Target, thioredoxin from Actinomycetaceae: MATLEITTENLQDTIEKNDIVFLDFWADWCPPCRAFGPVFEAASREHPEMVFGKVDTESQPALAAAFKITSIPTLVAFRGGKQVFAQPGALNAQGLGRVIAEVAQ

Starting nanobody, numbered sequentially along its chain: EVQLVESGGGLVQPGGSLRLSCTASGMISLILDMGWYRQAPGNQRELAATIDFKGIIKYADSVKGRFTISRDKNTVYLQMNSLKPEDTAVYYCHLDVILSSGSPPDYWGQGTQVTVSS

Folding the sequences together gives this model.
């Protein structure tokens, strides 16, 4: 499944109705975010059973504040409606693959 | 407009159990934090238990192991076991939200009396 845009209107439903959800906090002006975006999208197609959501921190400042995002990109993961992972910094495909495997086990 | 509906209080003997509930309704985009604060006569209102949208739970030390907070969508529940006279208080539902308008206000319920007495 392709990535999903996450807003204050759909975050709660997304994390409640899906077993595993990853969130990529990003902004268009952020070069490491633009480098991470394709890695994140590729993972979304490899794992159609999981949700890969993108949170645009420019249009969703309330979500960035609620998650206490201080740098971008930041990857957050939810399992069973509960946050289980948060890490700032862009990951390459191998790094993201390891995080996905860890969240899924 | 946001509304809170509280229920579940009452009189119980020491060692007994009660279950509180609080349901939020209205034009809410995201519930950031929900839970219960309590106030005994002559005391300040203090945290009992909260759960946030990330699933992080906080308990007052005095209730840890005896109270369990849980949430289902817009309803929060507080299961209170092994109740002690010291738990006698008015329990206030507290809600921290982002509204559909984008404002991030907080709300308090009217309070539910819990009395633990022989």
């Amino acid at each position: 499944m392709a990535t999903l845009e996450i807003t204050t209107e759909n975050l709660q439903d997304t994390i409640e109705k899906n077993d595993i959800v990853f969130l990529d906090f990003w902004a268009d002006w952020c070069p490491p975010c633009r480098a991470f975006g394709p890695v994140f999208e590729a993972a979304s197609r490899e794992h159609p059973e999981m949700v890969f959501g993108k949170v645009d921190t420019e249009s969703q400042p309330a979500l960035a504040a609620a998650f206490k995002i201080t740098s971008i990109p930041t990857l957050v993961a939810f399992r069973g409606g509960k946050q289980v992972f948060a890490q700032p910094g862009a990951l390459n495909a191998q790094g993201l693959g390891r995080v996905i495997a860890e969240v899924a086990q | 407009e946001v509304q809170l509906v509280e229920s579940g209080g009452g009189l119980v003997q020491p060692g007994g159990s009660l279950r509180l509930s609080c349901t939020a309704s209205g034009m809410i985009s995201l519930i950031l934090d929900m839970g219960w604060y309590r106030q005994a006569p002559g005391n300040q209102r203090e945290l009992a238990a909260t759960i946030d949208f990330k699933g992080i739970i906080k308990y007052a030390d005095s209730v840890k192991g005896r109270f369990t907070i849980s949430r289902d969508k817009n309803t929060v529940y507080l299961q209170m076991n092994s109740l002690k006279p010291e738990d006698t208080a008015v329990y206030y539902c507290h809600l921290d939200v982002i509204l559909s308008s984008g404002s991030p206000p907080d709300y308090w319920g009217q309070g539910t009396q819990v009395t633990v007495s022989s």

All structures and changes in binding described here come from computation, not measurement.

## Candidate 1: L30F and F53I

Binder L30, in CDR1, rests on target L11, while F53, in CDR2, packs against target L11, A66 and F67. As far as predicted binding goes, the pair is highly detrimental. No reliable pose emerges, and either swap could be responsible.

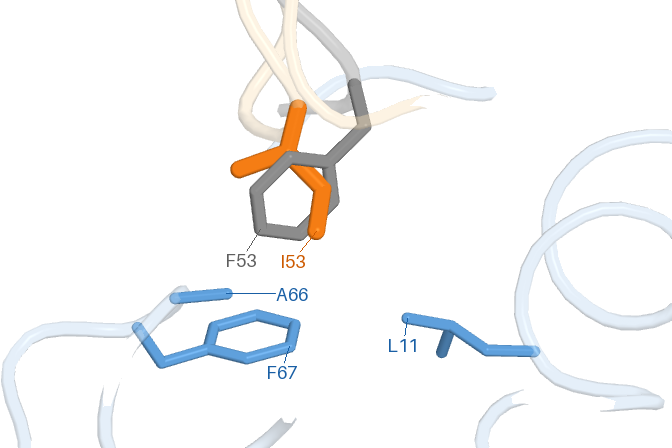
F53I overlaid on the earlier pose near L11, A66 and F67, with the old side chain gray, the new one orange and target residues blue. Throughout, dashed lines are the polar contacts of just the one model drawn; some don't hold up in repeat predictions, and the text doesn't count them.

## Candidate 2: I31V and F53Y

Binder I31, in CDR1, grazes target Q12, and F53 lies on the nonpolar patch around target F67. Under these swaps, predicted affinity drops sharply. The placement is uncertain; tyrosine's hydroxyl may lack a partner on that patch, though the smaller valine could also matter.

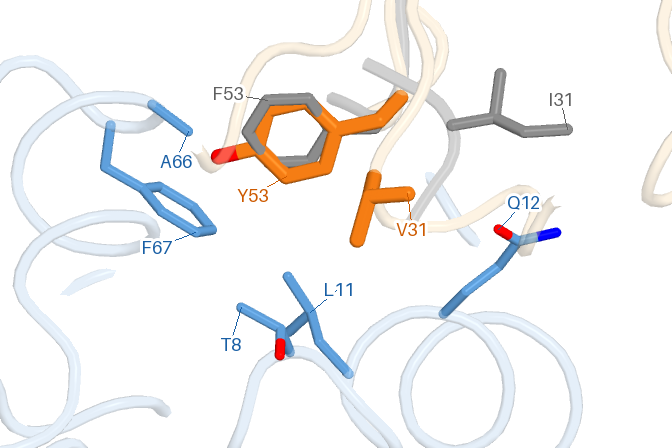
F53Y and I31V overlaid on the earlier pose near target L11, Q12 and F67.

## Candidate 3: S29D and L30Y

Binder S29, in CDR1, touches target T8 and hydrogen-bonds to E9, while L30 meets target L11. Following the swaps, the modelled complex shows severely impaired binding. With no dependable pose, one can only suspect that aspartate repels the equally negative E9.

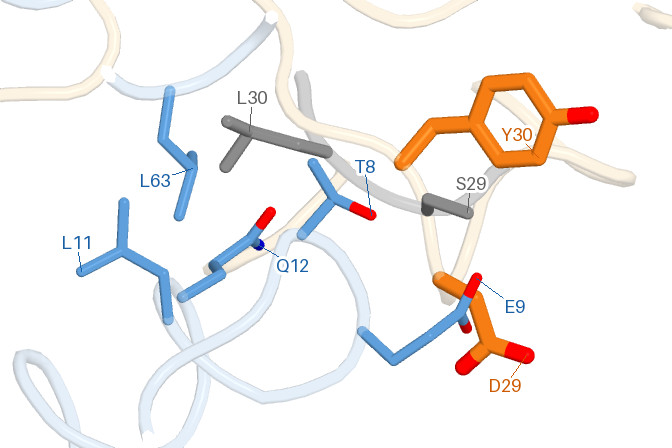
L30Y and S29D overlaid on the earlier pose near target T8, E9 and L11.

## Candidate 4: S29P and I31Y

These swaps replace the serine bonded to target E9 and the isoleucine brushing target Q12. For predicted binding, they are very damaging. The binder finds no clear position. Proline cannot donate a hydrogen bond and constrains the backbone, while tyrosine may crowd the loop.

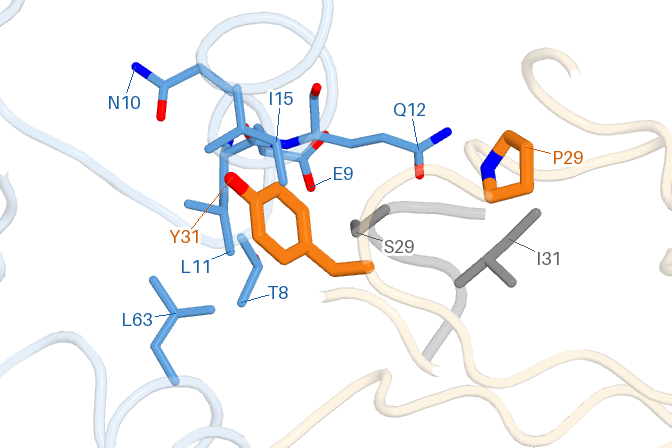
I31Y and S29P overlaid on the earlier pose near target T8, E9 and Q12.

## Candidate 5: S29H and F53M

Binder S29 lies against target T8 and E9, and F53 against target L11, A66 and F67. With these swaps, expected affinity falls steeply. The geometry is unresolved, but flexible methionine may be a poor substitute for a flat, rigid ring.

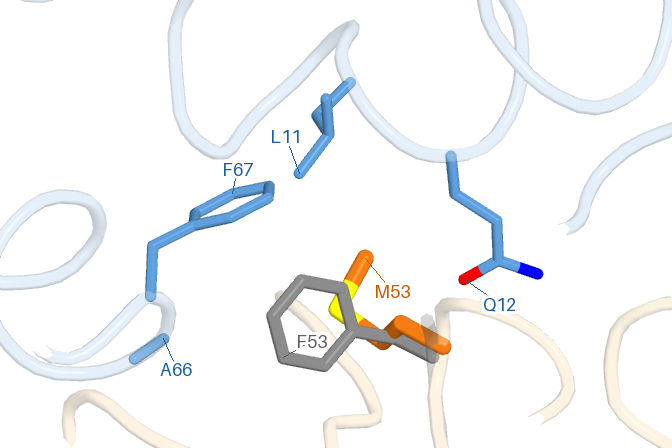
F53M overlaid on the earlier pose near target L11, A66 and F67.

## Candidate 6: I31F and K54W

Binder I31 skims target Q12; K54, in CDR2, packs on Q83 in a target strand, and their backbones share a hydrogen bond. The resulting complex shows much weaker predicted binding. No trustworthy pose appears, perhaps because the added bulk does not fit.

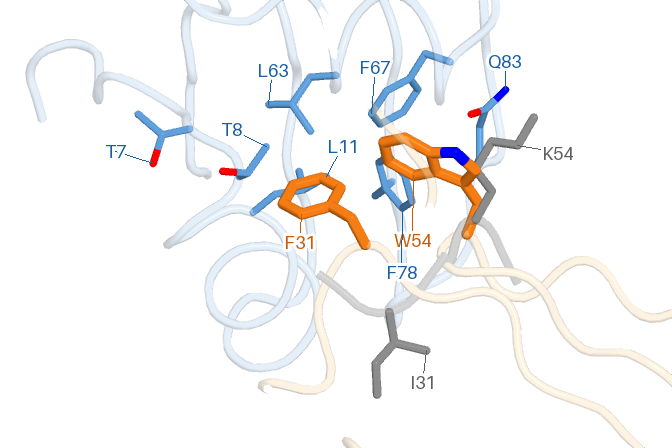
K54W and I31F overlaid on the earlier pose near target L11, F67 and Q83.

## Candidate 7: S29N, L30F and P104T

Binder S29 touches target T8 and E9, L30 touches target L11, and P104, in CDR3, has no lasting contact. As far as predicted binding goes, the trio is beneficial, and it becomes the best design so far.

N29 hydrogen-bonds to target T8 rather than E9 and packs on both. F30 spans target L11 and Q12, while T104 stays unengaged. Binder F53 trades target L11 for F78, and binder N74 replaces framework residue R71 in bonding to target Q12. A neutral amide and a broader ring plausibly seat CDR1 better, though no swap can be credited alone. L30F also featured in candidate 1, which casts suspicion there on F53I.

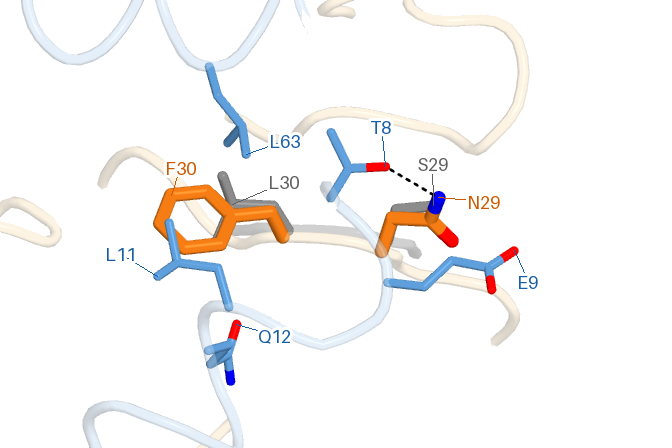
L30F and S29N beside target T8, E9, L11 and Q12.

## Candidate 8: K54H and G55W

Binder K54 pairs with target Q83, and its neighbor G55 lightly touches target K82. Under these swaps, computed affinity plunges. No convincing pose results; tryptophan may lack room, or the loop may need glycine's flexibility.

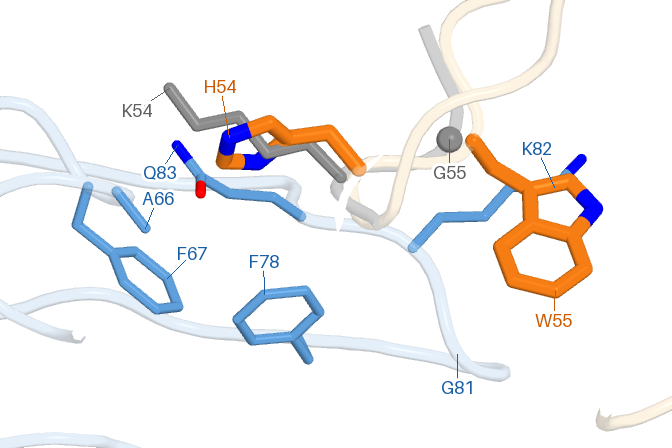
K54H and G55W beside target F78, K82 and Q83.

## Candidate 9: N29Y and K54W

Binder N29 hydrogen-bonds to target T8, and K54 to the backbone of target Q83. Following the swaps, the complex shows greatly impaired binding in the model. Its arrangement is uncertain, but large rings may be awkward at these polar contacts.

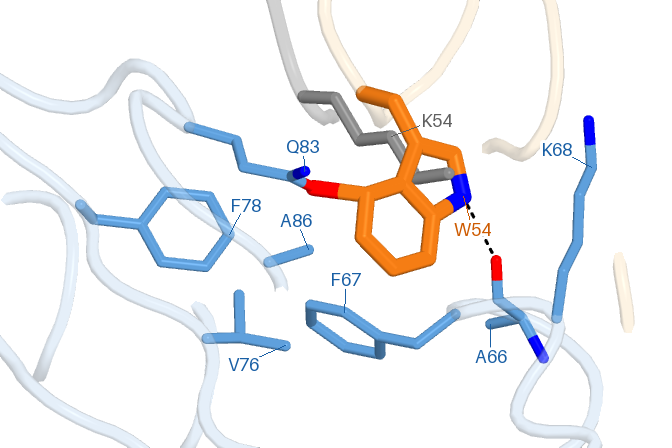
K54W beside target F67, F78 and Q83.

## Candidate 10: F53Y and I98L

Binder F53 now packs on target A66, F67 and F78, while I98, in CDR3, packs on target T8 and A62. For predicted binding, even these conservative swaps are strongly detrimental. No firm pose is found. This second setback involving F53Y suggests that its hydroxyl is unwelcome, although leucine's different branching could contribute.

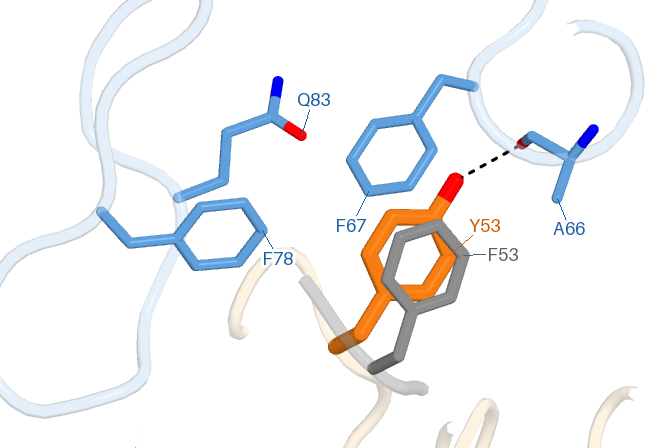
F53Y beside target A66, F67 and F78.

## Candidate 11: F30R and F53G

Binder F30 covers target L11 and Q12, and F53 covers target A66, F67 and F78. Under these swaps, predicted affinity goes far down. The binder cannot be placed reliably, probably because both rings are gone and a charge faces a nonpolar leucine.

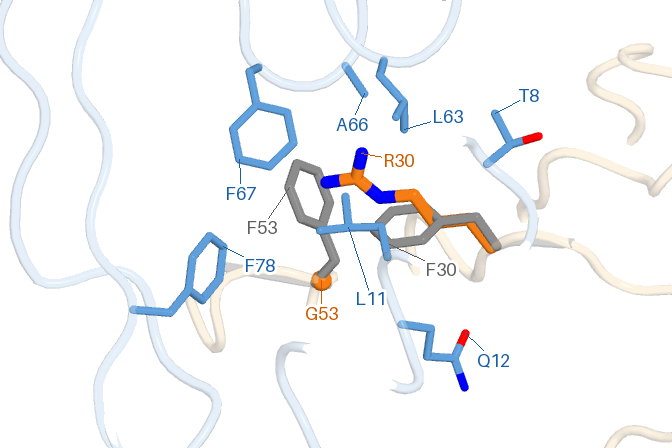
F30R and F53G overlaid on the earlier pose near target L11, F67 and F78.

## Candidate 12: L32M and I98F

Binder L32, in CDR1, just reaches target A66, and I98 sits on target T8 and A62. After these swaps, the complex shows far poorer predicted binding. The pose is doubtful; a ring may be too large for the space beside those small target residues.

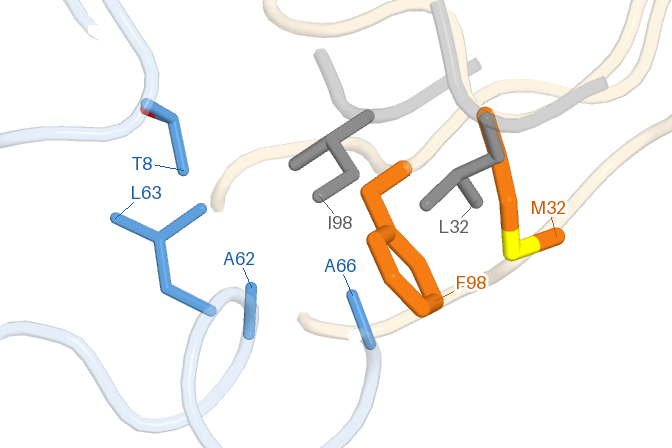
I98F and L32M beside target T8, A62 and A66.

## Candidate 13: I31N and I98W

Binder I31 now packs on target Q12 and hydrogen-bonds to it through the backbone; I98 contacts target T8 and A62. As far as modelled binding goes, the pair is very harmful. No credible pose emerges. Asparagine may sacrifice nonpolar packing, and position 98 may need isoleucine's particular shape.

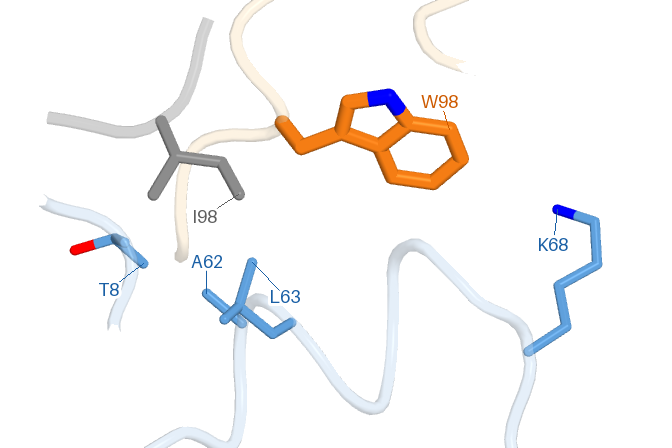
I98W overlaid on the earlier pose near target T8, A62 and L63.

## Candidate 14: N29D and K54G

Binder N29 bonds to target T8 and packs on T8 and E9, while K54 lies against target Q83. Under these swaps, predicted affinity goes down. D29 keeps the packing but loses the hydrogen bond and puts a negative charge near E9. G54 retains only the backbone bond to Q83. Repulsion and lost packing probably both count.

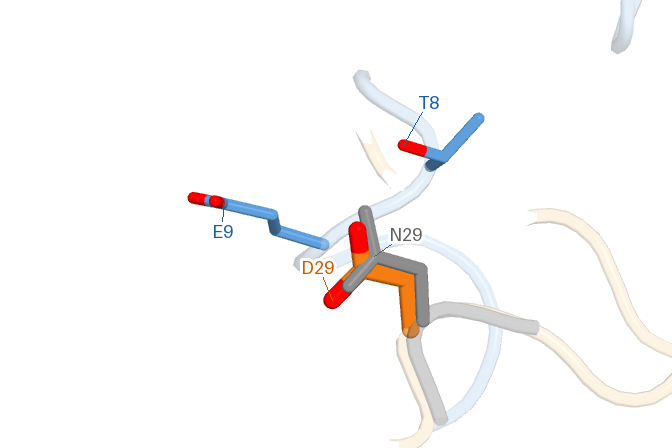
N29D beside target T8 and E9.

## Candidate 15: K54Q and S103R

Binder K54 has packing and a backbone bond with target Q83; S103, in CDR3, has no steady partner. Following the swaps, the complex shows improved predicted binding, making this the best design so far. Q54 keeps both interactions and adds another hydrogen bond to Q83, as suits an amide able to donate and accept. R103 makes no lasting contact, so glutamine is the likelier, though unproven, cause.

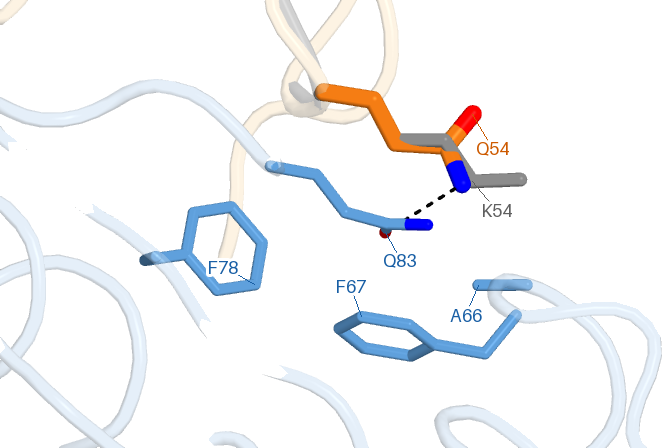
K54Q beside target F67, F78 and Q83.

## Candidate 16: F53T and Q54E

Binder F53 occupies the patch of target A66, F67 and F78, and Q54 bonds twice to target Q83. For predicted binding, these swaps are severely detrimental. The placement is unreliable. Threonine presumably covers too little of the patch, and glutamate's side chain cannot normally donate a hydrogen bond.

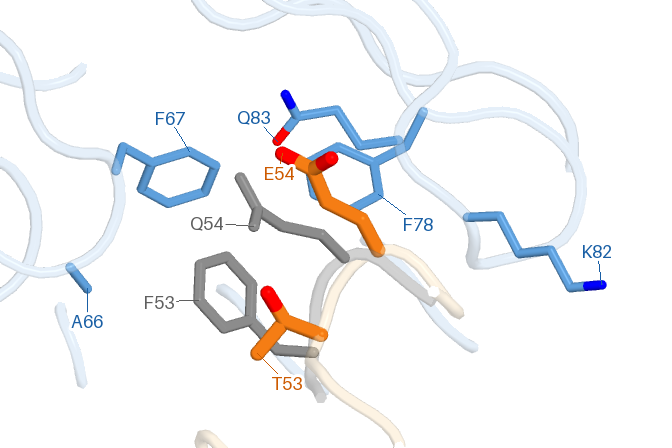
Q54E and F53T overlaid on the earlier pose near target F67, F78 and Q83.

## Candidate 17: I56T and D96E

Neither binder I56, in CDR2, nor D96, in CDR3, touches the target consistently. Under these swaps, predicted affinity goes up, and the candidate becomes the best design so far. The new residues make no steady contact either, so contacts do not explain the gain.

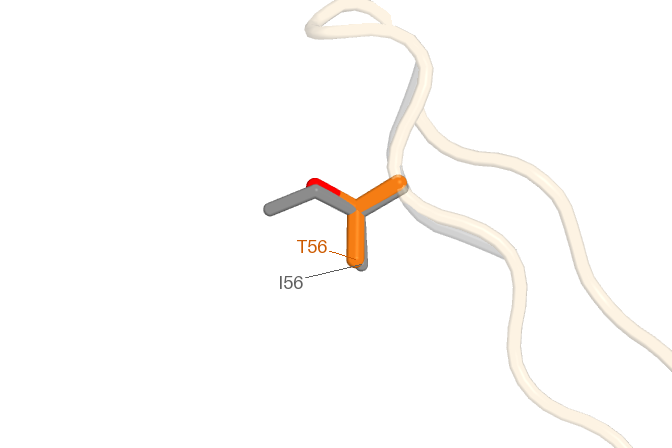
I56T, with no target residue close enough to be drawn.

## Candidate 18: N29T and Q54F

Binder N29 and Q54 hydrogen-bond to target T8 and Q83, respectively. Following the swaps, the modelled complex shows greatly weakened binding.

T29 only grazes target T8, E9 and Q12. F54 keeps the backbone bond and packs on target F67, F78 and Q83, but loses the additional hydrogen bond. Binder F53 leaves target A66 and gains L11 and Q12, F30 trades target Q12 for L63, and I98 loses target T8. The extra nonpolar packing apparently cannot offset the lost bonds and shifted fit.

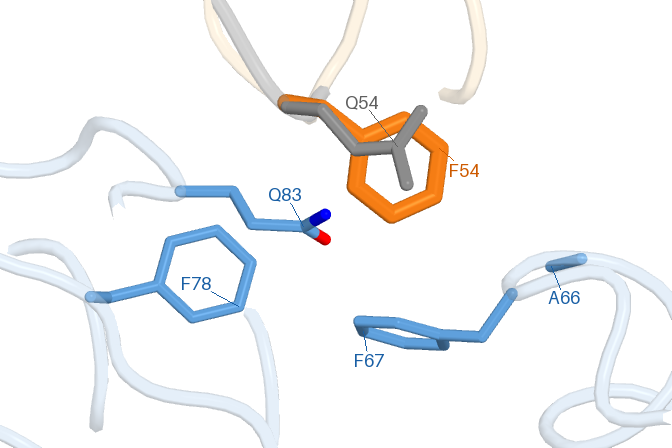
Q54F beside target F67, F78 and Q83.

## Candidate 19: S101D and G102D

In CDR3, binder S101 has no steady contact and G102 brushes target A62. As far as predicted binding goes, the pair is beneficial and is kept. D102 packs on A62, while D101 remains unengaged. The added side chain at 102 may help, though the charges have no evident partner.

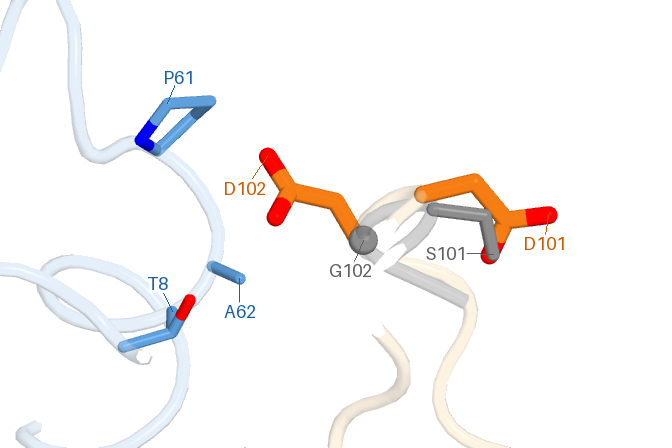
G102D and S101D near target T8, P61 and A62.

## What the predictions favor

Candidate 19 is the best design overall, with a confidently modelled interface and far better predicted binding than the start. It carries S29N, L30F, K54Q, I56T, D96E, S101D, G102D, S103R and P104T.

Final sequence: EVQLVESGGGLVQPGGSLRLSCTASGMINFILDMGWYRQAPGNQRELAATIDFQGTIKYADSVKGRFTISRDKNTVYLQMNSLKPEDTAVYYCHLEVILSDDRTPDYWGQGTQVTVSS

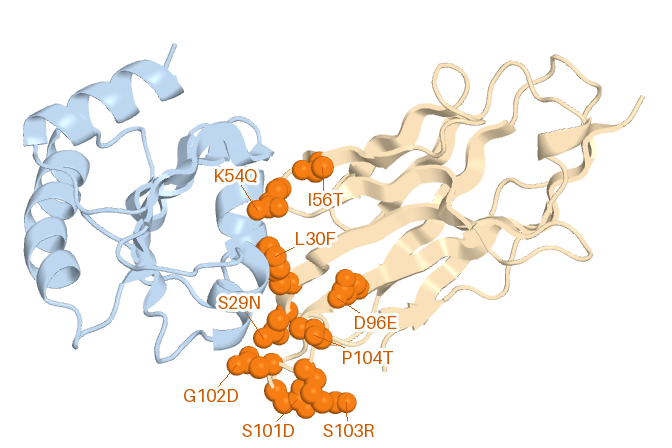
The whole final complex, with the target pale blue, the binder pale orange and the changed side chains as orange spheres.

The predictions favor nonpolar packing flanked by neutral hydrogen-bonding groups. The binder does best with phenylalanine at 53 against target A66, F67 and F78, phenylalanine at 30 against target L11 and Q12, and isoleucine at 98 against target T8 and A62, where binder D102 also reaches A62. Amides suit the polar sites: asparagine at 29 for target T8 and glutamine at 54 for target Q83. Target Q12 takes hydrogen bonds from the binder's I31 backbone, N74 and R71, which regains that bond in the final model and forms a salt bridge with target E16.

The predictions discourage replacing binder F53, I31 or I98, putting negative charge at 29 beside target E9, and placing rings at 29 or 54. Because the swaps always come in groups, these individual preferences remain inferences.